# Mutating a Minibinder against a Bacterial Cupin Domain-Containing Protein

The target is a cupin domain-containing protein from Bacteria.

Target sequence: MKIVKTRYPSFPDVKTDKPLIIKKRRRWQVICGDRGHYRVGAYSPEFTSEKEIKVLEKHSCDEFFMLINGSMSLLLIDDRGKEKILKLEPLKPVFVRDWHNGFCEKGQFTGMAIVVERDEFTTEYRTREELTRTKRKESLR

Starting minibinder sequence: VTSSYAGLSFRERFRLAKRDFDRRMRNALRNYREDVANIGKGGSPSHSPDPRIQLNDAYGNYVDDQEQVTRDFLDDIA

Computed backbone of the complex, before any changes:
Amino acid sequence: MKIVKTRYPSFPDVKTDKPLIIKKRRRWQVICGDRGHYRVGAYSPEFTSEKEIKVLEKHSCDEFFMLINGSMSLLLIDDRGKEKILKLEPLKPVFVRDWHNGFCEKGQFTGMAIVVERDEFTTEYRTREELTRTKRKESLR
Amino acid sequence: VTSSYAGLSFRERFRLAKRDFDRRMRNALRNYREDVANIGKGGSPSHSPDPRIQLNDAYGNYVDDQEQVTRDFLDDIA
Repeated sequence: MKIVKTRYPSFPDVKTDKPLIIKKRRRWQVICGDRGHYRVGAYSPEFTSEKEIKVLEKHSCDEFFMLINGSMSLLLIDDRGKEKILKLEPLKPVFVRDWHNGFCEKGQFTGMAIVVERDEFTTEYRTREELTRTKRKESLR
Repeated sequence: VTSSYAGLSFRERFRLAKRDFDRRMRNALRNYREDVANIGKGGSPSHSPDPRIQLNDAYGNYVDDQEQVTRDFLDDIA
């Protein structure tokens, strides 16, 4: 088990009232935000199947995910270790709290979601094996 | 010319646009330096625990910032 905590304090210096450009085939892009409140990113998974996902992340804040290009899915694991695969669909955003990571069956970086999160938060990383393993009953003696 | 600078001479529009360009380029570099300094310390802009991925994402964000600043400048002086 490895726990790494991550913060995201930086923002791009963008102009208001002008179009922003989001590039395809980038794993992670910080697009814009409102300091003290939220930031907006664009996420395209590098994994091409859920079997490639060995490590999942969980944040100190909830995240909004909305598919904007191609196709992608999320592997979710709840606090009891139950796995779920959620295929993102257009106009059906998901509000994510559980352990998660993404994949694109049609190839690396072929799907993209807009992600809205706090402008500052922490992230924990744990292995899929650890998260799905039921703890052994231990003798309480 | 853009409506943001309506009524200004080209020389004035260029001066204002160049000032904005220079400021935003400095900010882009500062953000990149901060992201690099936070690699492995939990302040990375990347959703990955791998410092190689963190660095690649930080650099990609810097390149994206530079491109956006440049496009905005060219639009402003058109």

The structures and effects described here are computed by a structure prediction model, not measured, and may not reflect real binding.

## Arg23→Gly + Ser46→Pro

In the starting design, binder Arg23 on the first helix forms a salt bridge with target Asp13. Ser46, in the loop between the helices, makes slight contact with target Arg27, Trp28 and Tyr125. What happens when they become glycine and proline?

Predicted binding is about the same, so the starting design remains the current lead. Gly23 has no side chain to pair with Asp13, and Pro46 only grazes Thr6, Trp28, Glu57 and Glu117. Nearby, binder Pro45 loses its backbone hydrogen bond to Trp28. The contacts show losses but no clear compensation, so the even result is unexplained.

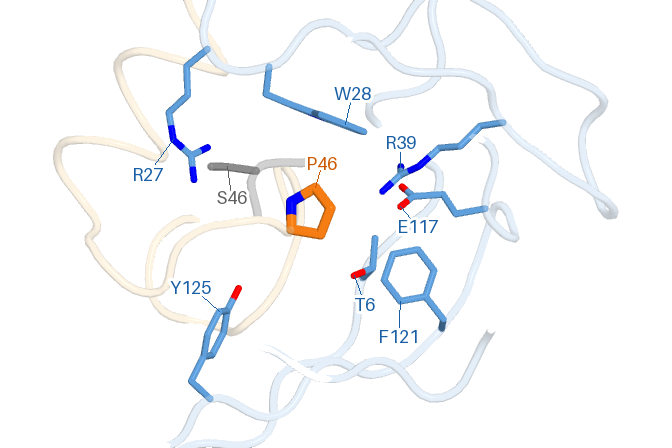
Ser46→Pro, with the old side chain gray, the new one orange and target residues including Arg27, Trp28 and Tyr125 blue. Only one of the repeated predictions is pictured each time, with dashes for its possible hydrogen bonds; only those that persist from model to model count as bonds in the text.

## Pro45→Arg + Asp65→Gly

Binder Pro45 sits in the loop, where its backbone hydrogen-bonds to target Trp28. Asp65, on the second helix, rests against target Pro12. How does the design respond to a long, positive side chain at 45 and none at 65?

Predicted binding is weaker, and neither mutation is kept. Arg45 retains the backbone bond, lies against Arg7 and Ser10, and hydrogen-bonds through its side chain to the backbone of Pro9. Gly65 touches nothing steadily. Arg45 also brings its positive charge close to target Arg7, and that repulsion may contribute, though the two mutations cannot be separated.

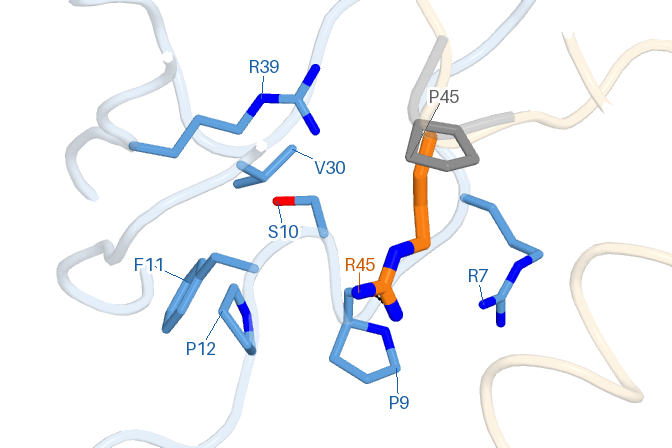
Pro45→Arg near target residues Arg7, Pro9 and Ser10.

## Gly42→Ala

Binder Gly42 is a loop residue joined to target Lys5 by a hydrogen bond between the two backbones. Does adding a single methyl group here matter?

The mutation is predicted to boost binding, and Ala42 enters the current lead. Oddly, the bond to Lys5 disappears, leaving slight contact with Ile3, Val4 and Lys5. The gains lie on the first helix: Asn31 now hydrogen-bonds to target Arg7 and rests against it, as does Asp35. These may outweigh the lost bond, but the contacts do not show how the methyl group brings them about.

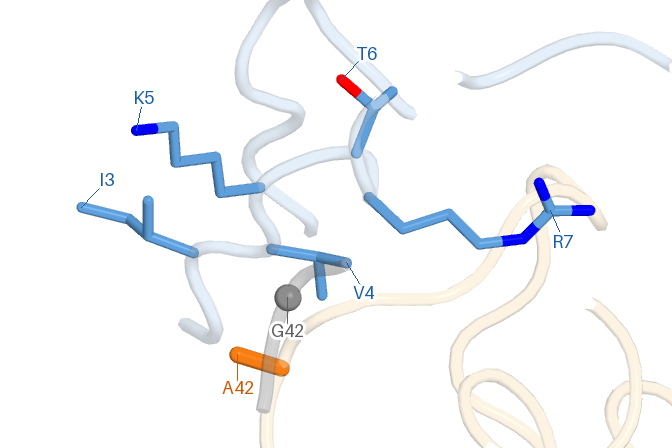
Gly42→Ala beside target residues Ile3, Val4 and Lys5.

## Pro45→Leu

Position 45 still holds proline, with its backbone hydrogen bond to target Trp28. What does a larger, flexible, greasy side chain do there, with nothing else changed?

Predicted binding is weaker than the current lead's, so proline stays. Leu45 settles against target Pro9, but the backbone bond to Trp28 is gone. One likely reason is that the new greasy contact does not repay the lost hydrogen bond.

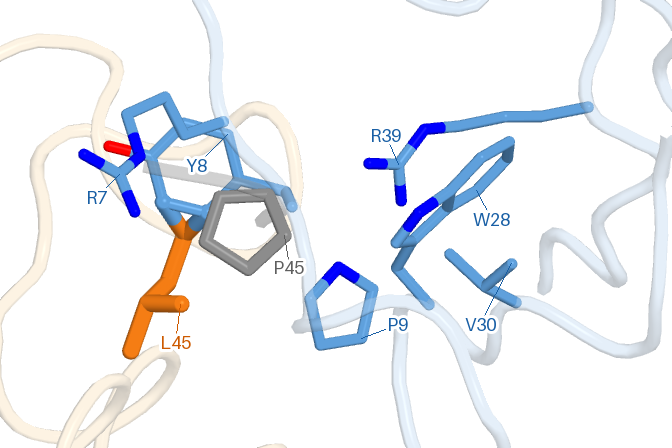
Pro45→Leu near target residues Arg7, Pro9 and Trp28.

## Asp20→Val + Arg24→Val + Glu34→Asp + Arg71→Ala

Three of these binder residues lie on the first helix. Asp20 forms a salt bridge with target Lys15, Arg24 rests against Asp13 and hydrogen-bonds to its backbone, and Glu34 lies against Arg7. On the second helix, Arg71 covers target Ile21. Can smaller side chains do these jobs?

The combination is predicted to diminish binding and is dropped. Val20 still touches Lys15 and Val24 still touches Asp13, but Asp34 makes no steady contact and Ala71 only brushes Ile21. Asn31 and Asp35 also lose their contacts with Arg7. Valine has no charge to pair with Lys15, which may be part of the cost; the four effects cannot be divided.

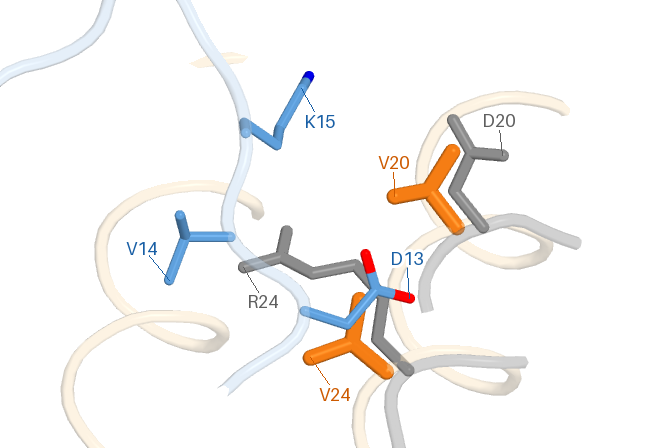
Arg24→Val and Asp20→Val near target residues Asp13 and Lys15.

## Arg24→Ile + Ala42→Gly + Gly43→Ser + Asn56→Asp

Arg24 of the binder again starts with its contacts to target Asp13. In the loop, Ala42 has slight contact with Ile3, Val4 and Lys5, and Gly43 with Val4 and Lys5. Asn56, on the second helix, has no steady contact. What if all four change, with position 42 returning to glycine?

Predicted binding is stronger, and all four mutations join the current lead. Ile24 lies against both Asp13 and Lys15, Gly42 regains its backbone bond to Lys5, and Ser43 has only slight contacts. Asp56 touches nothing steadily. Elsewhere, binder Ser44 gains a backbone bond to Lys5. Isoleucine's greasy bulk, spanning two target residues, may help, but no single mutation can claim the gain.

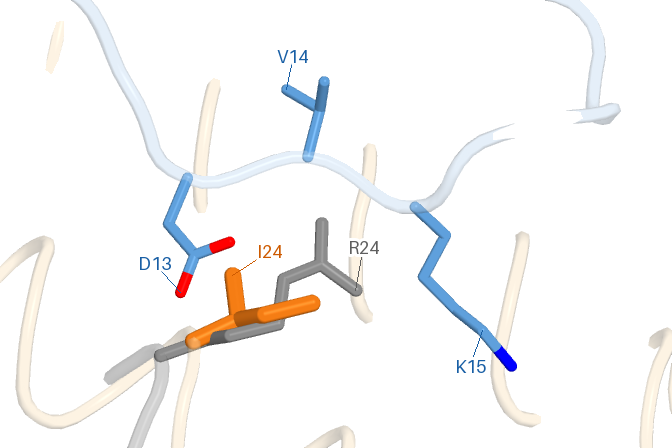
Arg24→Ile near target residues Asp13 and Lys15.

## Glu34→Asp + Gln68→Glu

Binder Glu34, on the first helix, rests against target Arg7. Gln68, on the second, lies on Leu20 while its side chain hydrogen-bonds to the backbones of Pro19 and Ile21. Does it matter if one acid is shortened and the neutral amide becomes an acid?

Predicted binding is weaker, and the current lead is unchanged. Asp34 loses Arg7, perhaps because its side chain is shorter. Glu68 still covers Leu20 and reaches the backbone of Ile21, but not that of Pro19. With both changed together, their shares are unknown.

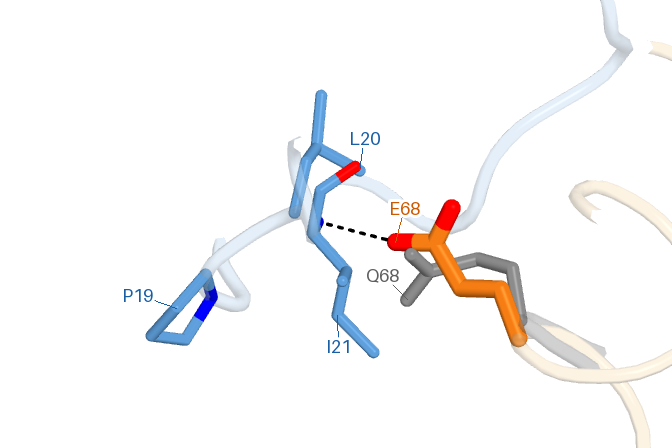
Gln68→Glu beside target residues Pro19, Leu20 and Ile21.

## Tyr32→Phe

Tyr32 is on the binder's first helix and has no steady contact with the target. Is its hydroxyl group dispensable?

Removing it is predicted to diminish binding, so tyrosine stays. Phe32 does not touch the target either, and the one listed change is a gain: binder Asn61 hydrogen-bonds to the backbone of target Val30. The interface contacts therefore do not explain the loss.

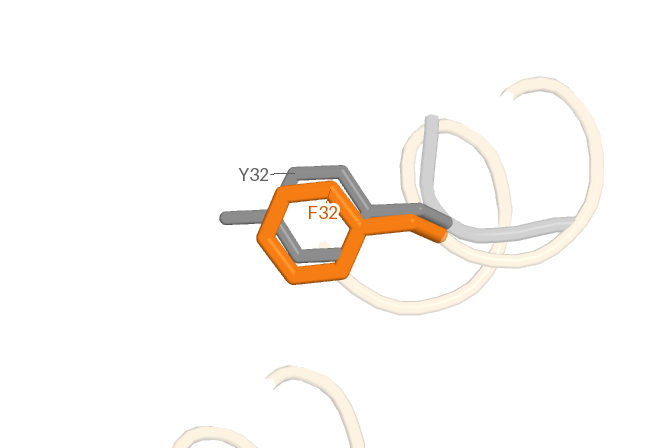
Tyr32→Phe, with no target residue close enough to be drawn.

## Pro49→Lys + Asn61→Arg

Binder Pro49, at the end of the loop, rests against target Lys2 and Tyr125. Asn61, on the second helix, lightly touches Arg26, Trp28, Gln29 and Val30. How does this surface receive two positive side chains?

Predicted binding is much weaker, and both mutations are discarded. The model no longer places the binder reliably, so no new contacts can be described. Each mutation puts positive charge near a positive target residue, Lys2 or Arg26, and repulsion is a plausible cause.

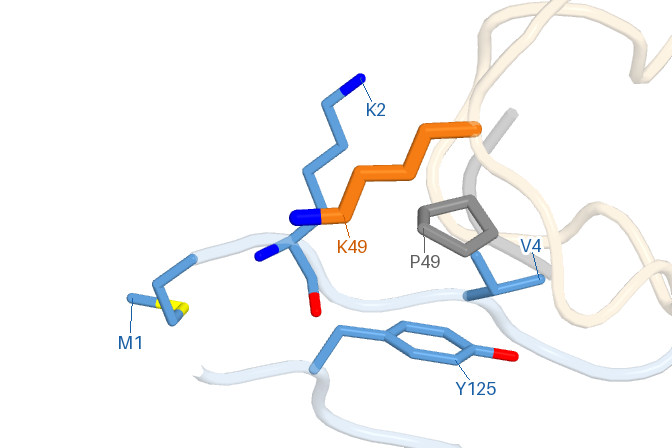
Pro49→Lys, with the variant laid onto the earlier design's pose near target residues Lys2 and Tyr125.

## Pro45→Glu

In the current lead, binder Pro45 lies against target Arg7, and its backbone hydrogen-bonds to Trp28 and Arg39. What does a negative side chain bring to this loop position?

Predicted binding is essentially unchanged, and proline is retained. Glu45 forms a salt bridge with Arg39, rests against Arg7 and Ser10, and uses its side chain to hydrogen-bond to the backbone of Arg7. Its own backbone keeps the bond to Trp28. Meanwhile, Gly42 and Ser44 lose their backbone bonds to Lys5, so gains and losses may roughly cancel.

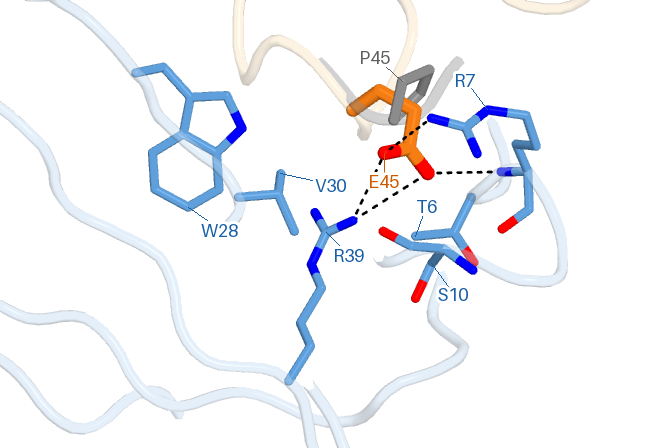
Pro45→Glu near target residues Arg7, Trp28 and Arg39.

## Ile24→Tyr + Asp64→Lys

Ile24 of the binder lies against target Asp13 and Lys15. Asp64, on the second helix, forms salt bridges with Lys23 and Arg26. Can the interface accept a bulky aromatic at the first site and a reversed charge at the second?

The pair is predicted to diminish binding greatly, and the current lead stands. The binder shifts on the target, neither new side chain makes a steady contact, and Arg23 loses its salt bridge with Asp13. Lys64 would meet two positive residues where an acid once paired with them, which may help push the binder away. The part played by Tyr24 is unclear.

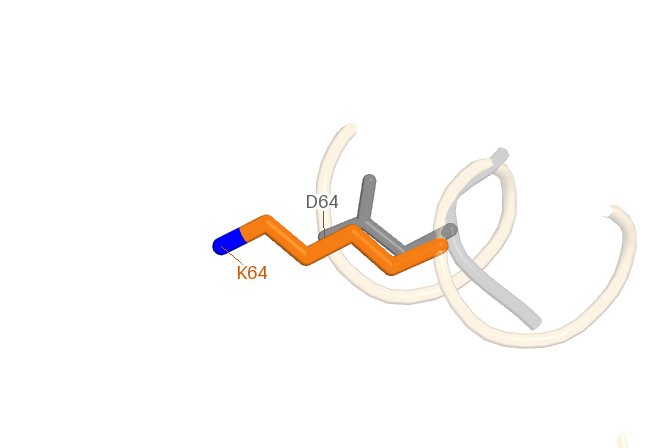
Asp64→Lys, with the old binder laid onto the new pose and no target residue close enough to be drawn.

## Asp72→Ser

Asp72 sits on the binder's second helix, against target Lys18. Is a small, neutral, polar residue enough here?

Predicted binding is weaker, so the aspartate remains. Ser72 only skims Lys15 and Lys18. Two small gains, a hydrogen bond from binder Tyr5 to Lys15 and one from the Asn61 side chain to the backbone of Val30, do not rescue it. The likely reason is the loss of a negative charge beside two lysines.

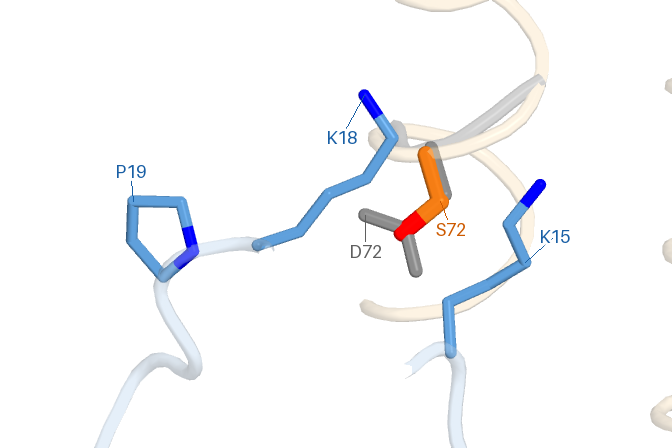
Asp72→Ser near target residues Lys15 and Lys18.

## Asp20→Glu + Ser43→Asn + Glu67→Tyr + Asp76→Glu

On the binder's helices, Asp20 pairs with target Lys15, Glu67 with Lys23, and Asp76 with both Lys15 and Lys18. Ser43 makes slight loop contacts from Val4 to Arg7. What follows from lengthening two acids, enlarging the serine and replacing Glu67 with an aromatic?

Predicted binding is much weaker, and none of the four is kept. Glu20 hardly meets Lys15, and Glu76 pairs only with Lys18. Asn43 rests against Lys5, while Tyr67 lies on Ile21 and Lys23. Tyrosine cannot replace glutamate's salt bridge, a probable part of the loss, but the blame cannot be assigned.

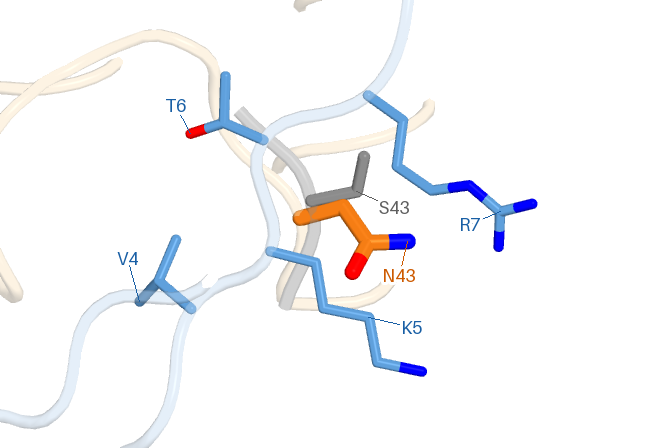
Ser43→Asn near target residues Val4, Lys5, Thr6 and Arg7.

## Arg23→Asp + Asp35→Thr + Ser48→Glu + Glu67→Val

Binder Arg23 pairs with target Asp13, Asp35 with Arg7, and Glu67 with Lys23. In the loop, Ser48's backbone hydrogen-bonds to Tyr125. What if three charged partners and this serine all change?

The variant is predicted to diminish binding greatly and is rejected. No dependable placement emerges, so its contacts cannot be read. Asp23 would set one negative charge near another at Asp13, while Thr35 and Val67 carry no charge to pair with Arg7 or Lys23. Losing these attractions together may be the cause.

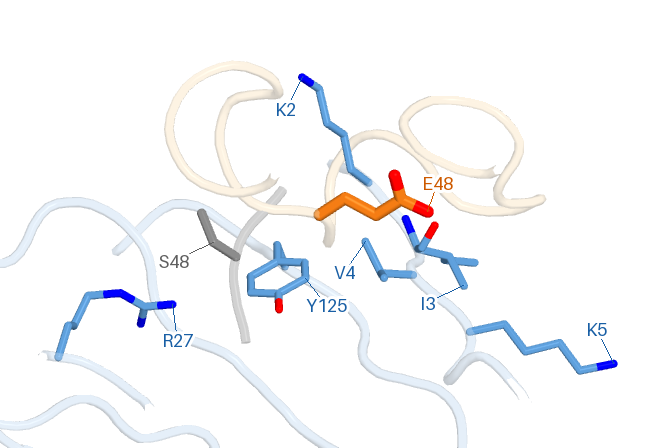
Ser48→Glu, with the variant laid onto the earlier design's pose near target residues Lys5, Arg27 and Tyr125.

## Ser44→Gln

Binder Ser44 shares a backbone-to-backbone hydrogen bond with target Lys5. Does a longer polar side chain improve this stretch of loop?

Predicted binding is weaker, and serine stays. Gln44 keeps the Lys5 bond and adds contact with Val4. On the first helix, however, Asn31 and Glu34 lose target Arg7, with Asn31 turning to Ser10 and the backbone of Phe11. The weaker hold on Arg7 may outweigh the local gain.

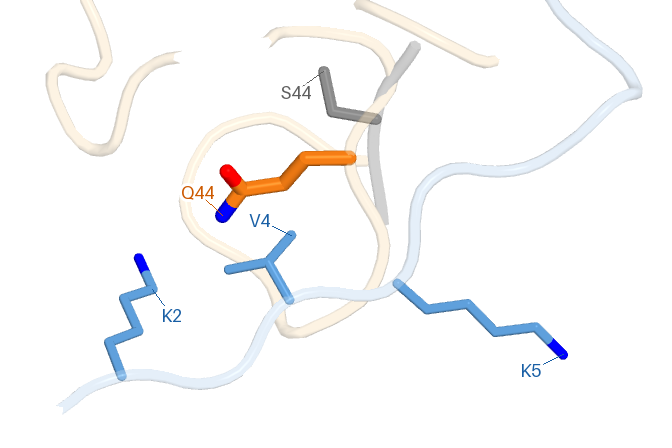
Ser44→Gln beside target residues Val4 and Lys5.

## Asn31→Asp + Ser46→Trp

Asn31, on the binder's first helix, hydrogen-bonds to target Arg7 and rests against it. Ser46, in the loop, hydrogen-bonds to Arg27. What do a negative charge at one site and a large aromatic at the other achieve?

Predicted binding is stronger, and both mutations enter the current lead. Asp31 keeps its place against Arg7 and adds a salt bridge. Trp46 spreads over Trp28 and Val30, while its backbone hydrogen-bonds to Arg27. Opposite charge and greasy aromatic surface suit these neighbors and may both help, but the variant does not separate them.

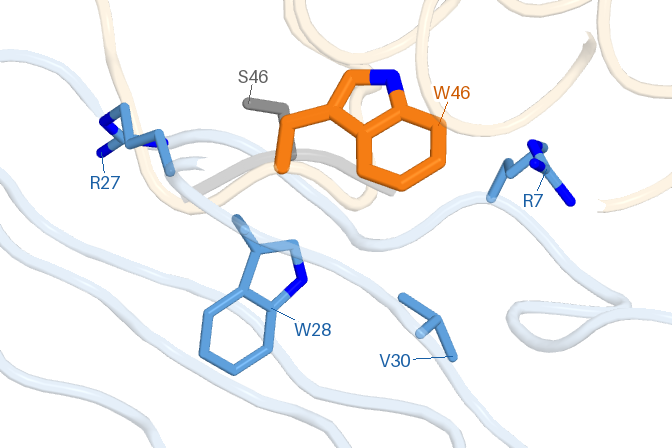
Ser46→Trp near target residues Arg27, Trp28 and Val30.

## Asp35→Asn + Ser43→Thr

Asp35 of the binder forms a salt bridge with target Arg7, and Ser43 has light contacts with Val4, Lys5, Thr6 and Arg7. Are the charge at 35 and the small serine at 43 needed?

Predicted binding is about the same, and neither mutation is adopted. Asn35 makes no steady contact, and Thr43 only grazes Val4 and Lys5. Asp31 and Glu34 lose Arg7 too, while binder Pro49 gains contact with Lys2. The contacts do not make clear why so much change around Arg7 costs nothing overall.

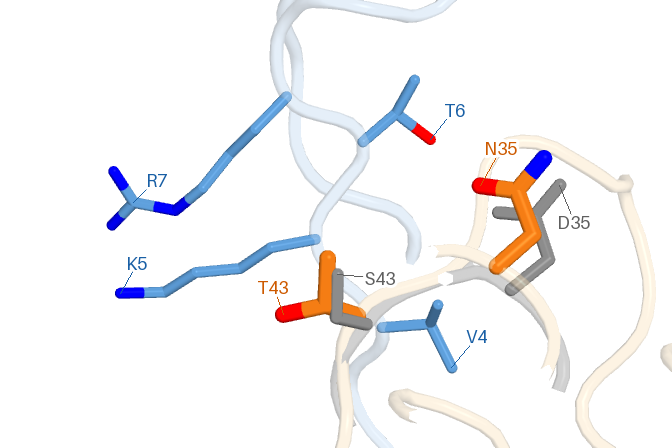
Ser43→Thr and Asp35→Asn near target residues Val4, Lys5, Thr6 and Arg7.

## Ile24→Val + Ile53→Val + Asp72→Glu + Asp75→Ser

Binder Ile24 covers target Asp13 and Lys15, and Ile53, on the second helix, covers Arg27. Farther along that helix, Asp72 rests against Lys18 and Asp75 forms a salt bridge with it. How well do these close substitutes perform?

Predicted binding is much weaker, and the current lead is kept. Val24 barely reaches Asp13, though Val53 still covers Arg27. Glu72 moves to Lys15, and Ser75 just grazes Lys18. Serine has no charge to hold Lys18, which may account for some of the loss, but four mutations are entangled.

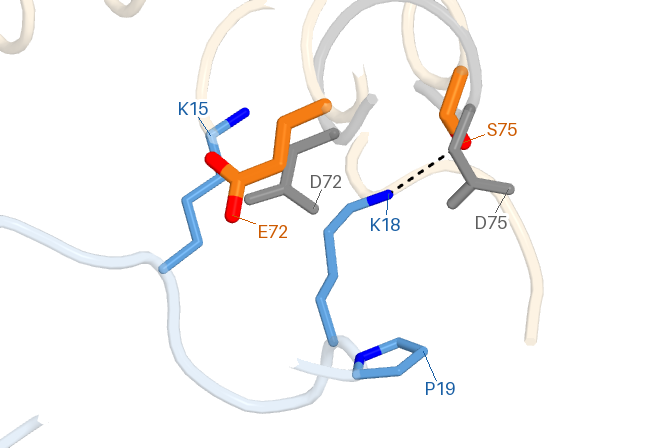
Asp72→Glu and Asp75→Ser near target residues Lys15 and Lys18.

## The Overall Best Design

The best design is the variant that introduced Asp31 and Trp46. Compared with the start, it carries Arg24→Ile + Asn31→Asp + Gly43→Ser + Ser46→Trp + Asn56→Asp, and its predicted binding is much stronger.

Final minibinder sequence: VTSSYAGLSFRERFRLAKRDFDRIMRNALRDYREDVANIGKGSSPWHSPDPRIQLDDAYGNYVDDQEQVTRDFLDDIA

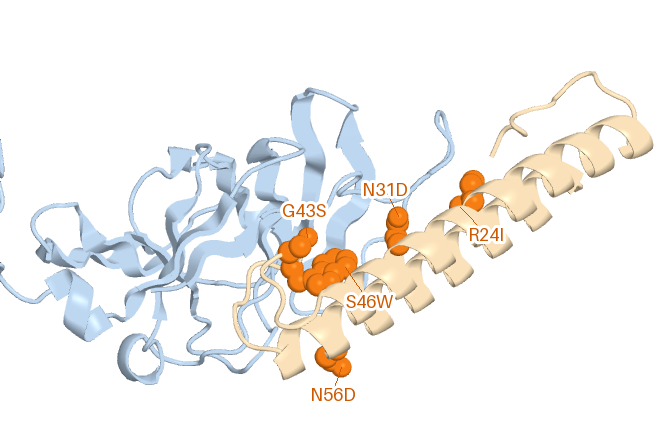
The whole final complex, with the target pale blue, the binder pale orange and the side chains that differ from the start shown as orange spheres.

## What This Target Wants from a Binder

The predictions favor a negatively charged binder surface facing the target's many lysines and arginines. On the first helix, Asp20 meets Lys15, while Asp31, Glu34 and Asp35 gather around Arg7. On the second, Asp57, Asp64, Glu67, Asp72, Asp75 and Asp76 face Lys15, Lys18, Lys23, Arg26 and Arg27. Only Asp72 is tested alone, and serine there is predicted to weaken binding. Asp35 may be less critical, since Asn35 appears in a variant with unchanged predicted binding.

Other sites need different chemistry. Position 24 seems to suit isoleucine; valine and tyrosine appear only in weaker combinations. Gln68 suits the exposed backbones of Pro19 and Ile21. Trp46 offers aromatic surface to Trp28 and Val30, though its benefit is not isolated from Asp31's. His47, never mutated, contacts Glu57 and Glu117.

The loop also binds through its backbone, so its side chains deserve care. Leu45 and Gln44 each weaken predicted binding alone, Glu45 is neutral, and position 42 accepts glycine or alanine. Tyr32 is worth keeping even though the contacts do not say why.

Above all, the predictions advise against adding positive charge near the target's own: lysine or arginine at 45, 49, 61 or 64 appears only in weaker variants, though always alongside another mutation.